Researcher: This antibody Fv covers a loop-rich surface of parsley plastocyanin, where a hydrophobic patch adjoins a cluster of acidic residues.

The target: AEVKLGSDDGGLVFSPSSFTVAAGEKITFKNNAGFPHNIVFDEDEVPAGVNAEKISQPEYLNGAGETYEVTLTEKGTYKFYCEPHAGAGMKGEVTVN

The starting binder: VH: QVQLVQSGAEVKKPGASVKVSCKASGYTFIFSHIHWVRQAPGQGLEWMGYIDLIVDFGKYAQNFQDRVTMTRDTSISTAYMELSRLRSDDTAVYYCAREDYASQNFAMDYWGQGTTVTVSS VL: DIVMSQSPSSLSASVGDRVTITCKSSQSLYRGHRKRNALAWYQQKPGKSPKLLIYWADKLESGVPDRFSGSGSGTDFTLTISSLQPEDFATYYCQQYYDGSTFGQGTKLEIK

Here is the predicted structure of the unmutated complex.
């Protein structure tokens, strides 16, 4: 699955913001508009036993085309956000079946 | 060095609006947030909101939602806070403060000198 | 909004004393991906702008004397001045930055 960081018109969003993957399916977050973005999860917003720190990318993707790849194996719903832009609504969720 | 310089003191009547400016220098303006915080005489600090400088988006404290607008002009590295429908209890010092999210500390590390706004009939 | 409560509202102390100021939040400020709490401490002297002392609850801002320290987690936080100096006369504020921002009401520190 591919998730854009920032819409084509420069909005502060993940695109798509809600999606489903199979356990172990690769997720690619790709900086689209070239603004600084990161992808972080909180411990209470992921399935029990998942290490939020391990799956988070707190270091910014600064340039268009930069990527972060992650695979999620525990089934359930994972909520994520961009730290500097969560207030603007830059949040998302992925369901692992 | 990082510096935030605010516009001068204002005297306003109830019902008017005030627009305070905050000019930044010494860093990359758009990779930060500018917060606005006020302090009434003898009182504590009250957060009003912040503005994202890339997309001109503001997040406002609930009790200011209806009256505050935060904007910016990136060509002159300046943020603005406008408070409308002023009341006497809006008399305060208004501060701008930088949140440098590039450093990932997300605290307000540099503050402007403050702008005194007096609302009197 | 997350409510921040400071205590005491004011205190008097002598040069050299150890001083503690507490701050409580109405909900946890813990960020799991950072294993840190979104809490800052500020110092404000009369007629001056606030100055950042501590961020992430226990990290000392550059240029701040090491007699200042922060501790705590979840909802309970403490600012400590290990040996009070004359220049530490000020009002101190905690601030949450977990969701928006909220300041505590302040603690006025007076030097005897």
């Amino acid at each position: 699955a591919e998730v854009k960081l920032g819409s084509d018109d420069g909005g502060l969003v993940f695109s798509p913001s809600s999606f489903t993957v199979a356990a172990g399916e690769k997720i690619t977050f790709k900086n689209n508009a070239g603004f600084p973005h990161n992808i972080v999860f909180d411990e209470d917003e992921v399935p029990a036993g998942v290490n939020a720190e391990k799956i988070s990318q707190p270091e910014y993707l600064n340039g268009a085309g930069e990527t972060y790849e992650v695979t999620l194996t525990e089934k359930g719903t994972y909520k994520f956000y961009c730290e500097p832009h969560a207030g603007a609504g830059m949040k998302g969720e992925v369901t692992v079946n | 060095q990082v510096q935030l310089v605010q516009s001068g003191a204002e005297v306003k009547k109830p019902g008017a609006s005030v627009k305070v400016s905050c000019k930044a220098s010494g860093y990359t303006f758009i990779f930060s947030h500018i917060h606005w915080v006020r302090q009434a005489p003898g009182q504590g600090l009250e957060w009003m909101g912040y503005i994202d400088l890339i997309v001109d988006f503001g997040k406002y404290a609930q009790n200011f939602q209806d009256r505050v607008t935060m904007t910016r002009d990136t060509s002159i590295s300046t943020a603005y806070m406008e408070l409308s429908r002023l009341r006497s209890d809006d008399t305060a010092v208004y501060y701008c403060a930088r949140e440098d999210y590039a450093s990932q500390n997300f605290a307000m590390d540099y503050w402007g000198q403050g702008t005194t706004v007096t609302v009197s009939s | 909004d997350i409510v921040m409560s400071q205590s005491p509202s004011s205190l008097s102390a002598s040069v050299g004393d150890r001083v503690t100021i507490t701050c409580k939040s109405s909900q946890s400020l813990y960020r799991g991906h950072r294993k840190r709490n979104a809490l800052a401490w500020y110092q404000q002297k009369p007629g001056k702008s606030p100055k950042l002392l501590i961020y992430w609850a226990d990290k000392l801002e550059s240029g701040v004397p090491d007699r200042f320290s922060g501790s705590g987690s979840g909802t309970d936080f403490t600012l400590t001045i290990s040996s009070l100096q004359p220049e530490d006369f000020a009002t101190y504020y905690c601030q949450q930055y977990y969701d928006g921002s909220t300041f505590g009401q302040g603690t006025k520190l007076e030097i005897k």

Numbering is sequential along each chain. Binder residues are marked VH or VL, and the rest are the target's.

Modeller: Every structure and outcome here is a modelled prediction, not a measurement.

Researcher: In CDR-H2, VH Lys59 only grazes Gly87. What does VH Lys59Ser do?

Modeller: It is expected to reduce affinity, so the starting design remains the running best. Serine makes no lasting contact, and hydrogen bonds to Pro58 and Tyr81 disappear elsewhere, suggesting an indirect effect.

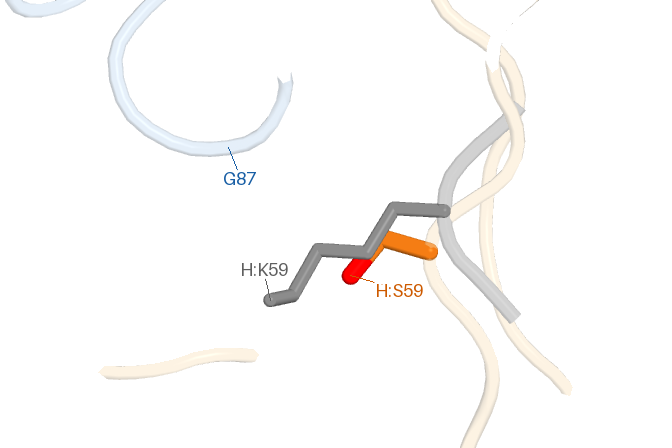
VH Lys59Ser near Gly87, with the old side chain gray, the new orange and target residues blue. Only one of the repeated predictions is pictured each time, with dashes for its possible hydrogen bonds; the discussion ignores those that don't recur across predictions.

Researcher: VH Gln104 in CDR-H3 hydrogen-bonds to the Pro58 backbone and rests against Tyr60. What about VH Gln104Trp?

Modeller: Predicted affinity is essentially unchanged, and glutamine stays. Tryptophan lies across Pro58, Glu59 and Tyr60, perhaps offsetting the lost hydrogen bond with broader contact.

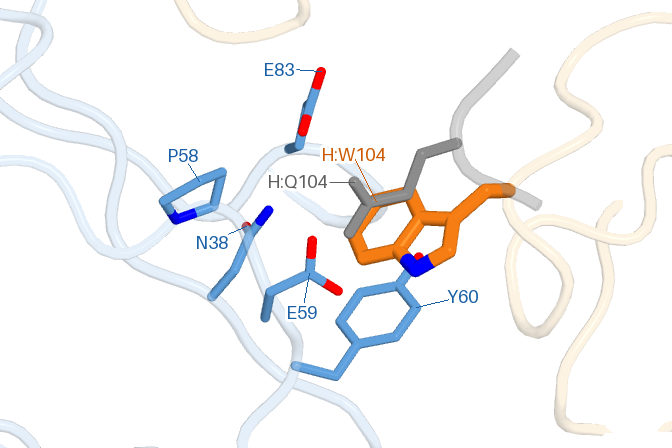
VH Gln104Trp beside Pro58, Glu59 and Tyr60.

Researcher: And VH Ala102Pro, in the same loop, where alanine brushes Tyr60?

Modeller: A predicted loss. Proline touches Tyr60 just as lightly, while VH Gln104 loses its bond to Pro58. The ring may constrain the loop unfavorably.

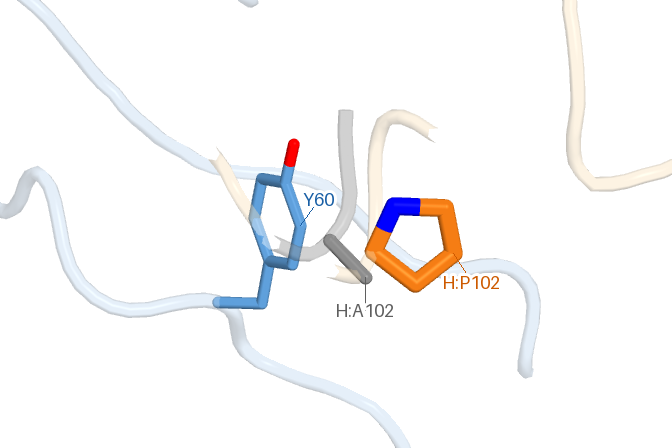
VH Ala102Pro near Tyr60.

Researcher: How does VH Gln104Arg fare, replacing the glutamine that meets Pro58 and Tyr60?

Modeller: It is inferior by the score. Arginine finds no stable partner, so adding positive charge seems insufficient, even against an acidic target.

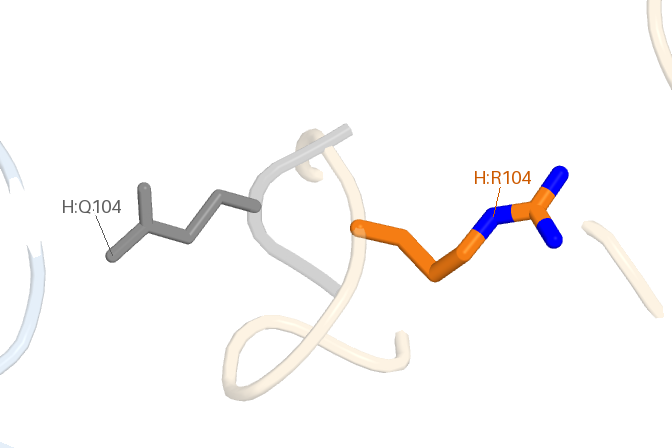
VH Gln104Arg, with the old binder laid onto the new pose.

Researcher: In CDR-L1, VL His33 contacts Val40 and Glu83, hydrogen-bonding to the latter. What follows from VL His33Leu?

Modeller: Affinity is expected to fall. Leucine touches Val40 and Glu53 but cannot hydrogen-bond to Glu83, which probably matters in these acidic surroundings.

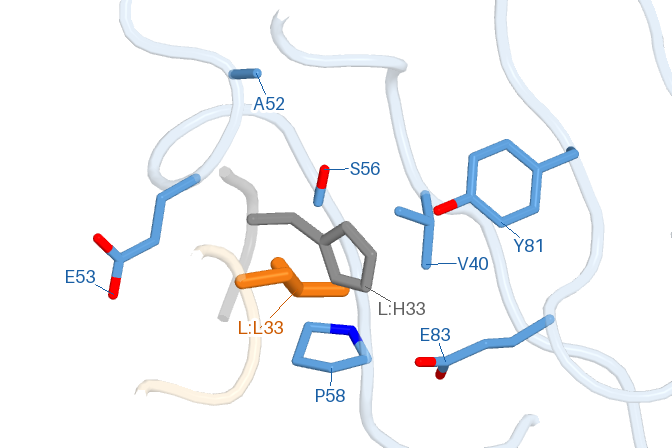
VL His33Leu among Val40, Glu53 and Glu83.

Researcher: VH Val55 in CDR-H2 sits against Leu12. What about VH Val55Phe?

Modeller: This mutant is inferior by the score. The ring keeps Leu12 and reaches Phe35, so the contacts don't explain the result. Its bulk may be awkward here.

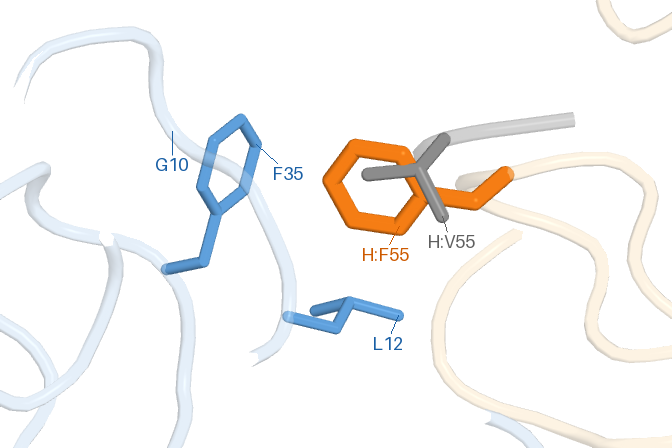
VH Val55Phe beside Gly10, Leu12 and Phe35.

Researcher: VH Tyr101 in CDR-H3 leans on Pro84, and its backbone hydrogen-bonds to Tyr60. What does VH Tyr101Met do?

Modeller: It is expected to reduce affinity. Methionine still meets Pro84, but the backbone bond goes, as does the bond from VH Gln104 to Pro58. The aromatic ring may help position the loop.

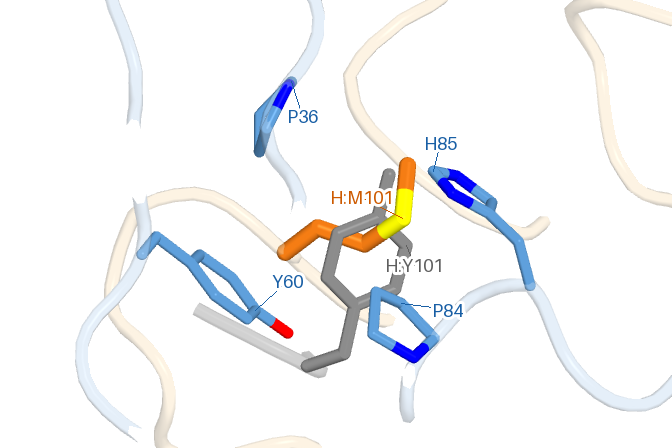
VH Tyr101Met with Pro36, Tyr60, Pro84 and His85.

Researcher: VL Arg34 in CDR-L1 forms a salt bridge with Glu83. And VL Arg34His?

Modeller: The prediction is a loss. Histidine touches Glu83 and hydrogen-bonds to it, but this mostly neutral side chain is probably a poor replacement for a full charge.

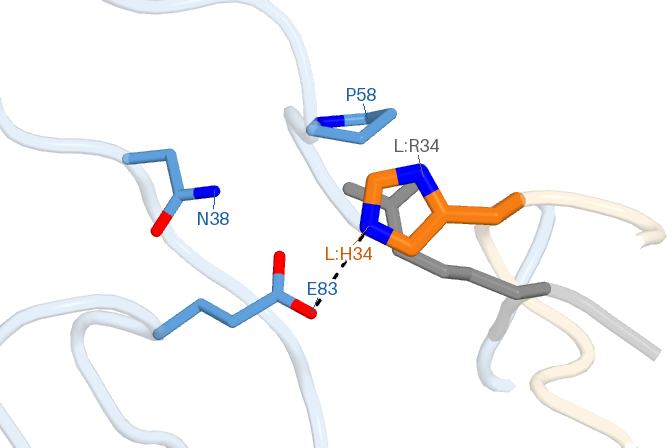
VL Arg34His near Asn38, Pro58 and Glu83.

Researcher: VH Asp52 in CDR-H2 makes only glancing contact with Leu12, Pro84 and His85. What does VH Asp52Glu do?

Modeller: It is expected to enhance affinity, and this mutant becomes the running best. Glutamate settles against Leu12, probably because its extra methylene adds reach without changing charge. The hydrogen bond from VL Arg31 to Tyr81 disappears, so that bond looks dispensable.

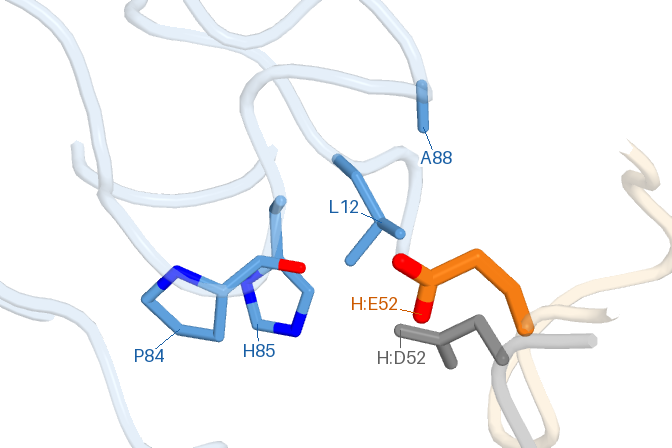
VH Asp52Glu among Leu12, Pro84, His85 and Ala88.

Researcher: On that background, what about VH Phe57His, where the CDR-H2 ring covers Gly87 and Ala88?

Modeller: A large predicted loss. The complex cannot be placed reliably, so its contacts are unknown. Histidine may be too polar for this small nonpolar surface.

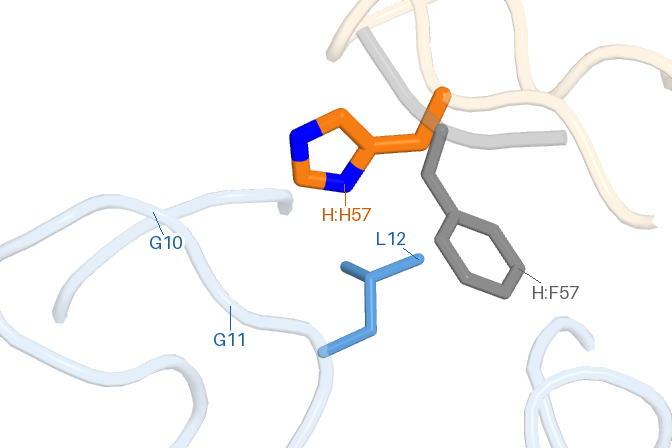
VH Phe57His near Gly10, Gly11 and Leu12, with the old binder laid onto the new pose.

Researcher: And VH Val55Trp, at the valine touching Leu12?

Modeller: It is far inferior by the score, with no trustworthy binding arrangement. Together with the phenylalanine mutant, this suggests that large aromatics fit poorly here.

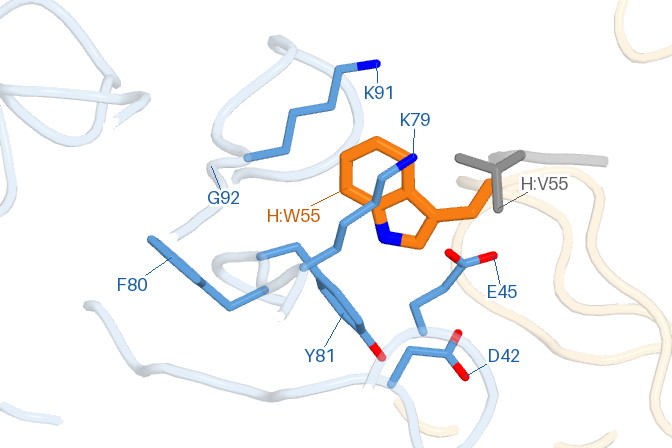
VH Val55Trp near Asp42, Lys79 and Tyr81, with the old binder laid onto the new pose.

Researcher: VH Phe106 in CDR-H3 now lies against Glu83 and Pro84. How does VH Phe106Val fare?

Modeller: Expected affinity drops sharply. Valine merely skims Tyr60, and VH His33 also stops resting on Pro84. New loop contacts with Phe35 and Pro36 apparently cannot make up for the missing ring.

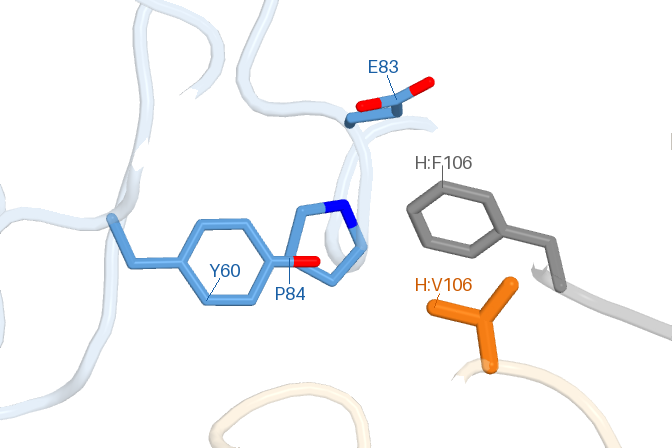
VH Phe106Val with Tyr60, Glu83 and Pro84.

Researcher: VH Phe31 in CDR-H1 lies against Phe35 and Pro36. How does VH Phe31Val fare?

Modeller: It is superior by the score and joins VH Asp52Glu in the running best. Valine keeps only Phe35, so the contacts don't account for the gain. A smaller side chain might let the loop sit more comfortably.

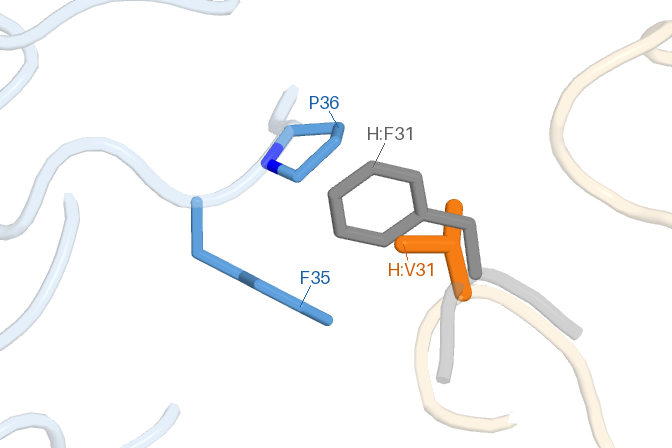
VH Phe31Val beside Phe35 and Pro36.

Researcher: VH Ile54 in CDR-H2 touches Leu12 and Phe35. What about VH Ile54Leu?

Modeller: That brings a predicted loss. Leucine keeps both partners, but VH Tyr101 no longer rests against His85. Moving the side chain's branch may subtly alter the fit.

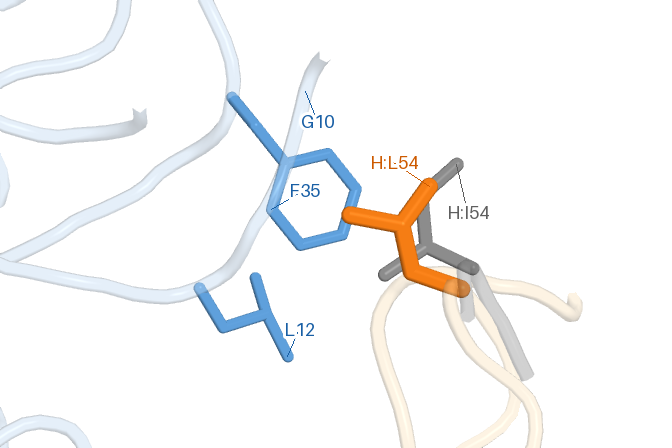
VH Ile54Leu near Gly10, Leu12 and Phe35.

Researcher: VH Ile30 in CDR-H1 also touches Phe35. What does VH Ile30Leu do?

Modeller: It is expected to enhance affinity slightly and is carried forward. Leucine scarcely reaches Phe35, while VH Val31 gains contact with Pro36, so the small benefit may come through that neighbor.

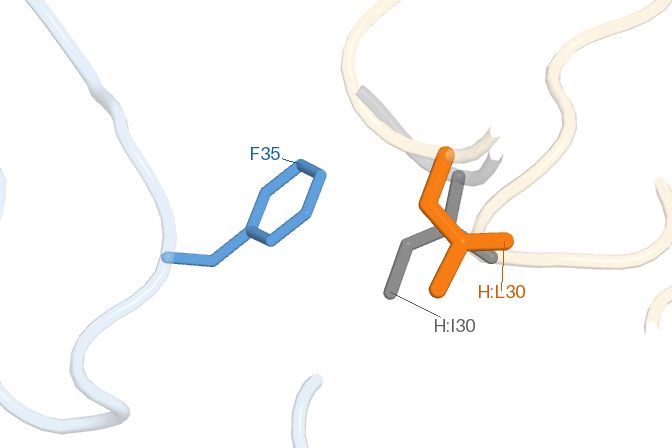
VH Ile30Leu beside Phe35.

Researcher: And VH Ile54Met, replacing the isoleucine against Leu12 and Phe35?

Modeller: By the score, it is inferior to the running best. Methionine retains both contacts, but the salt bridge from VL Arg31 to Asp42 is among those lost elsewhere. Both substitutions here suggest that isoleucine's shape matters beyond its hydrophobicity.

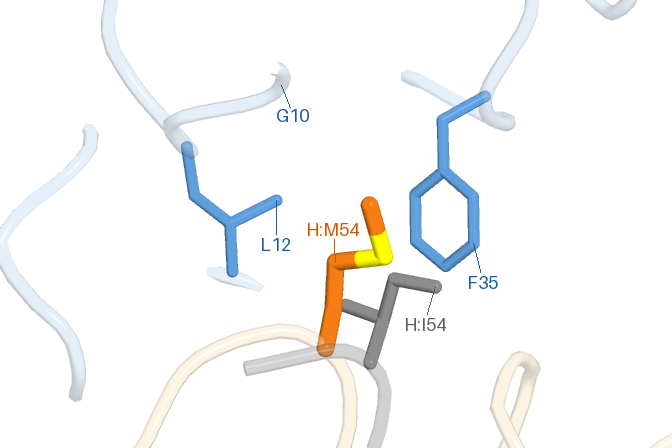
VH Ile54Met near Gly10, Leu12 and Phe35.

Researcher: VH Ala102 still just brushes Tyr60. What does VH Ala102Pro do on this background?

Modeller: The predicted loss is large this time, and no dependable pose emerges. Backbone restriction remains a plausible cause, though the greater severity is unexplained.

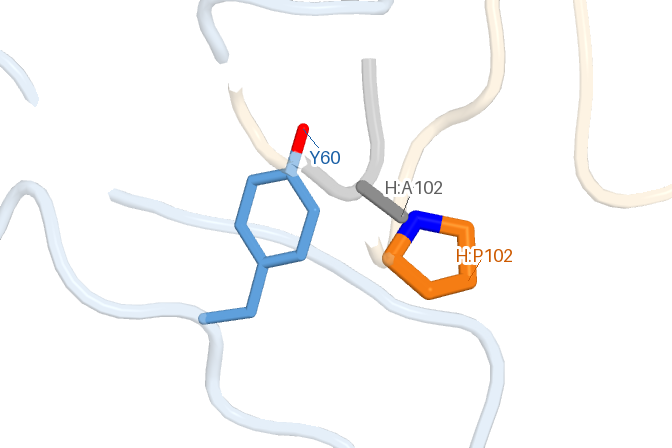
VH Ala102Pro beside Tyr60.

Researcher: VH Val31 contacts Phe35 and Pro36. What about the reversal, VH Val31Phe?

Modeller: It is expected to reduce affinity, so valine stays. Phenylalanine touches the same pair, but VH Tyr101 loses its packing against His85. The larger ring may shift how the other loops sit.

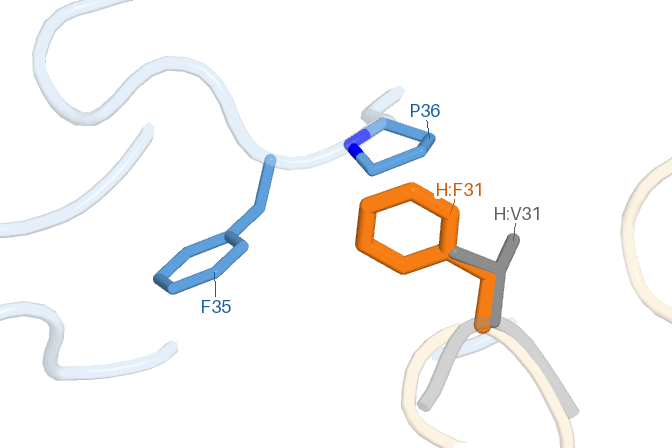
VH Val31Phe beside Phe35 and Pro36.

Researcher: Which design is best overall?

Modeller: VH Ile30Leu/Phe31Val/Asp52Glu, with VL unchanged, is far superior to the start by the score.

Its sequence: VH: QVQLVQSGAEVKKPGASVKVSCKASGYTFLVSHIHWVRQAPGQGLEWMGYIELIVDFGKYAQNFQDRVTMTRDTSISTAYMELSRLRSDDTAVYYCAREDYASQNFAMDYWGQGTTVTVSS VL: DIVMSQSPSSLSASVGDRVTITCKSSQSLYRGHRKRNALAWYQQKPGKSPKLLIYWADKLESGVPDRFSGSGSGTDFTLTISSLQPEDFATYYCQQYYDGSTFGQGTKLEIK

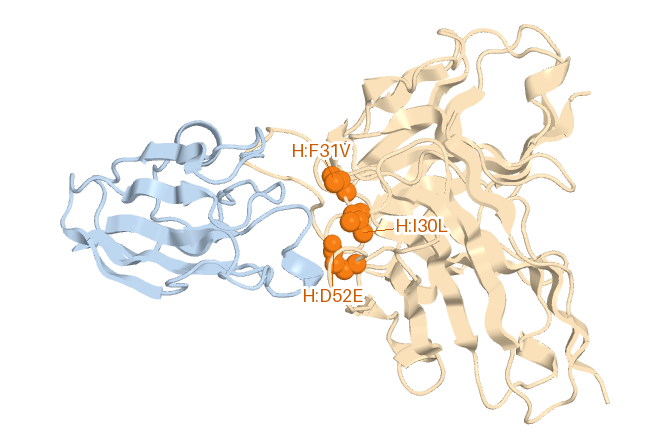
The whole final complex, with the target pale blue, the binder pale orange and the substituted side chains as orange spheres.

Researcher: What does this target want from a binder?

Modeller: Against Leu12, Phe35 and Pro36, the predictions favor modest aliphatic side chains: VH Val31, VH Ile54, VH Val55 and, slightly, VH Leu30, with VH Glu52 long enough to reach Leu12. They favor aromatics at VH Phe57, over Gly87 and Ala88, and at VH Tyr101 and VH Phe106, around Pro84. VH His33 hydrogen-bonds to the Pro84 backbone, though alternatives are untested, and VH position 104 accepts glutamine or tryptophan.

On the acidic side, they favor a hydrogen-bonding VL His33 and a charged VL Arg34 facing Glu83. VL Arg31 and VL Lys35, neither of them varied, add salt bridges to Asp42 and Glu53.

In VH, the predictions disfavor large aromatics at 31 and 55, leucine or methionine at 54, histidine at 57, serine at 59, proline at 102, arginine at 104, and removing the rings at 101 and 106.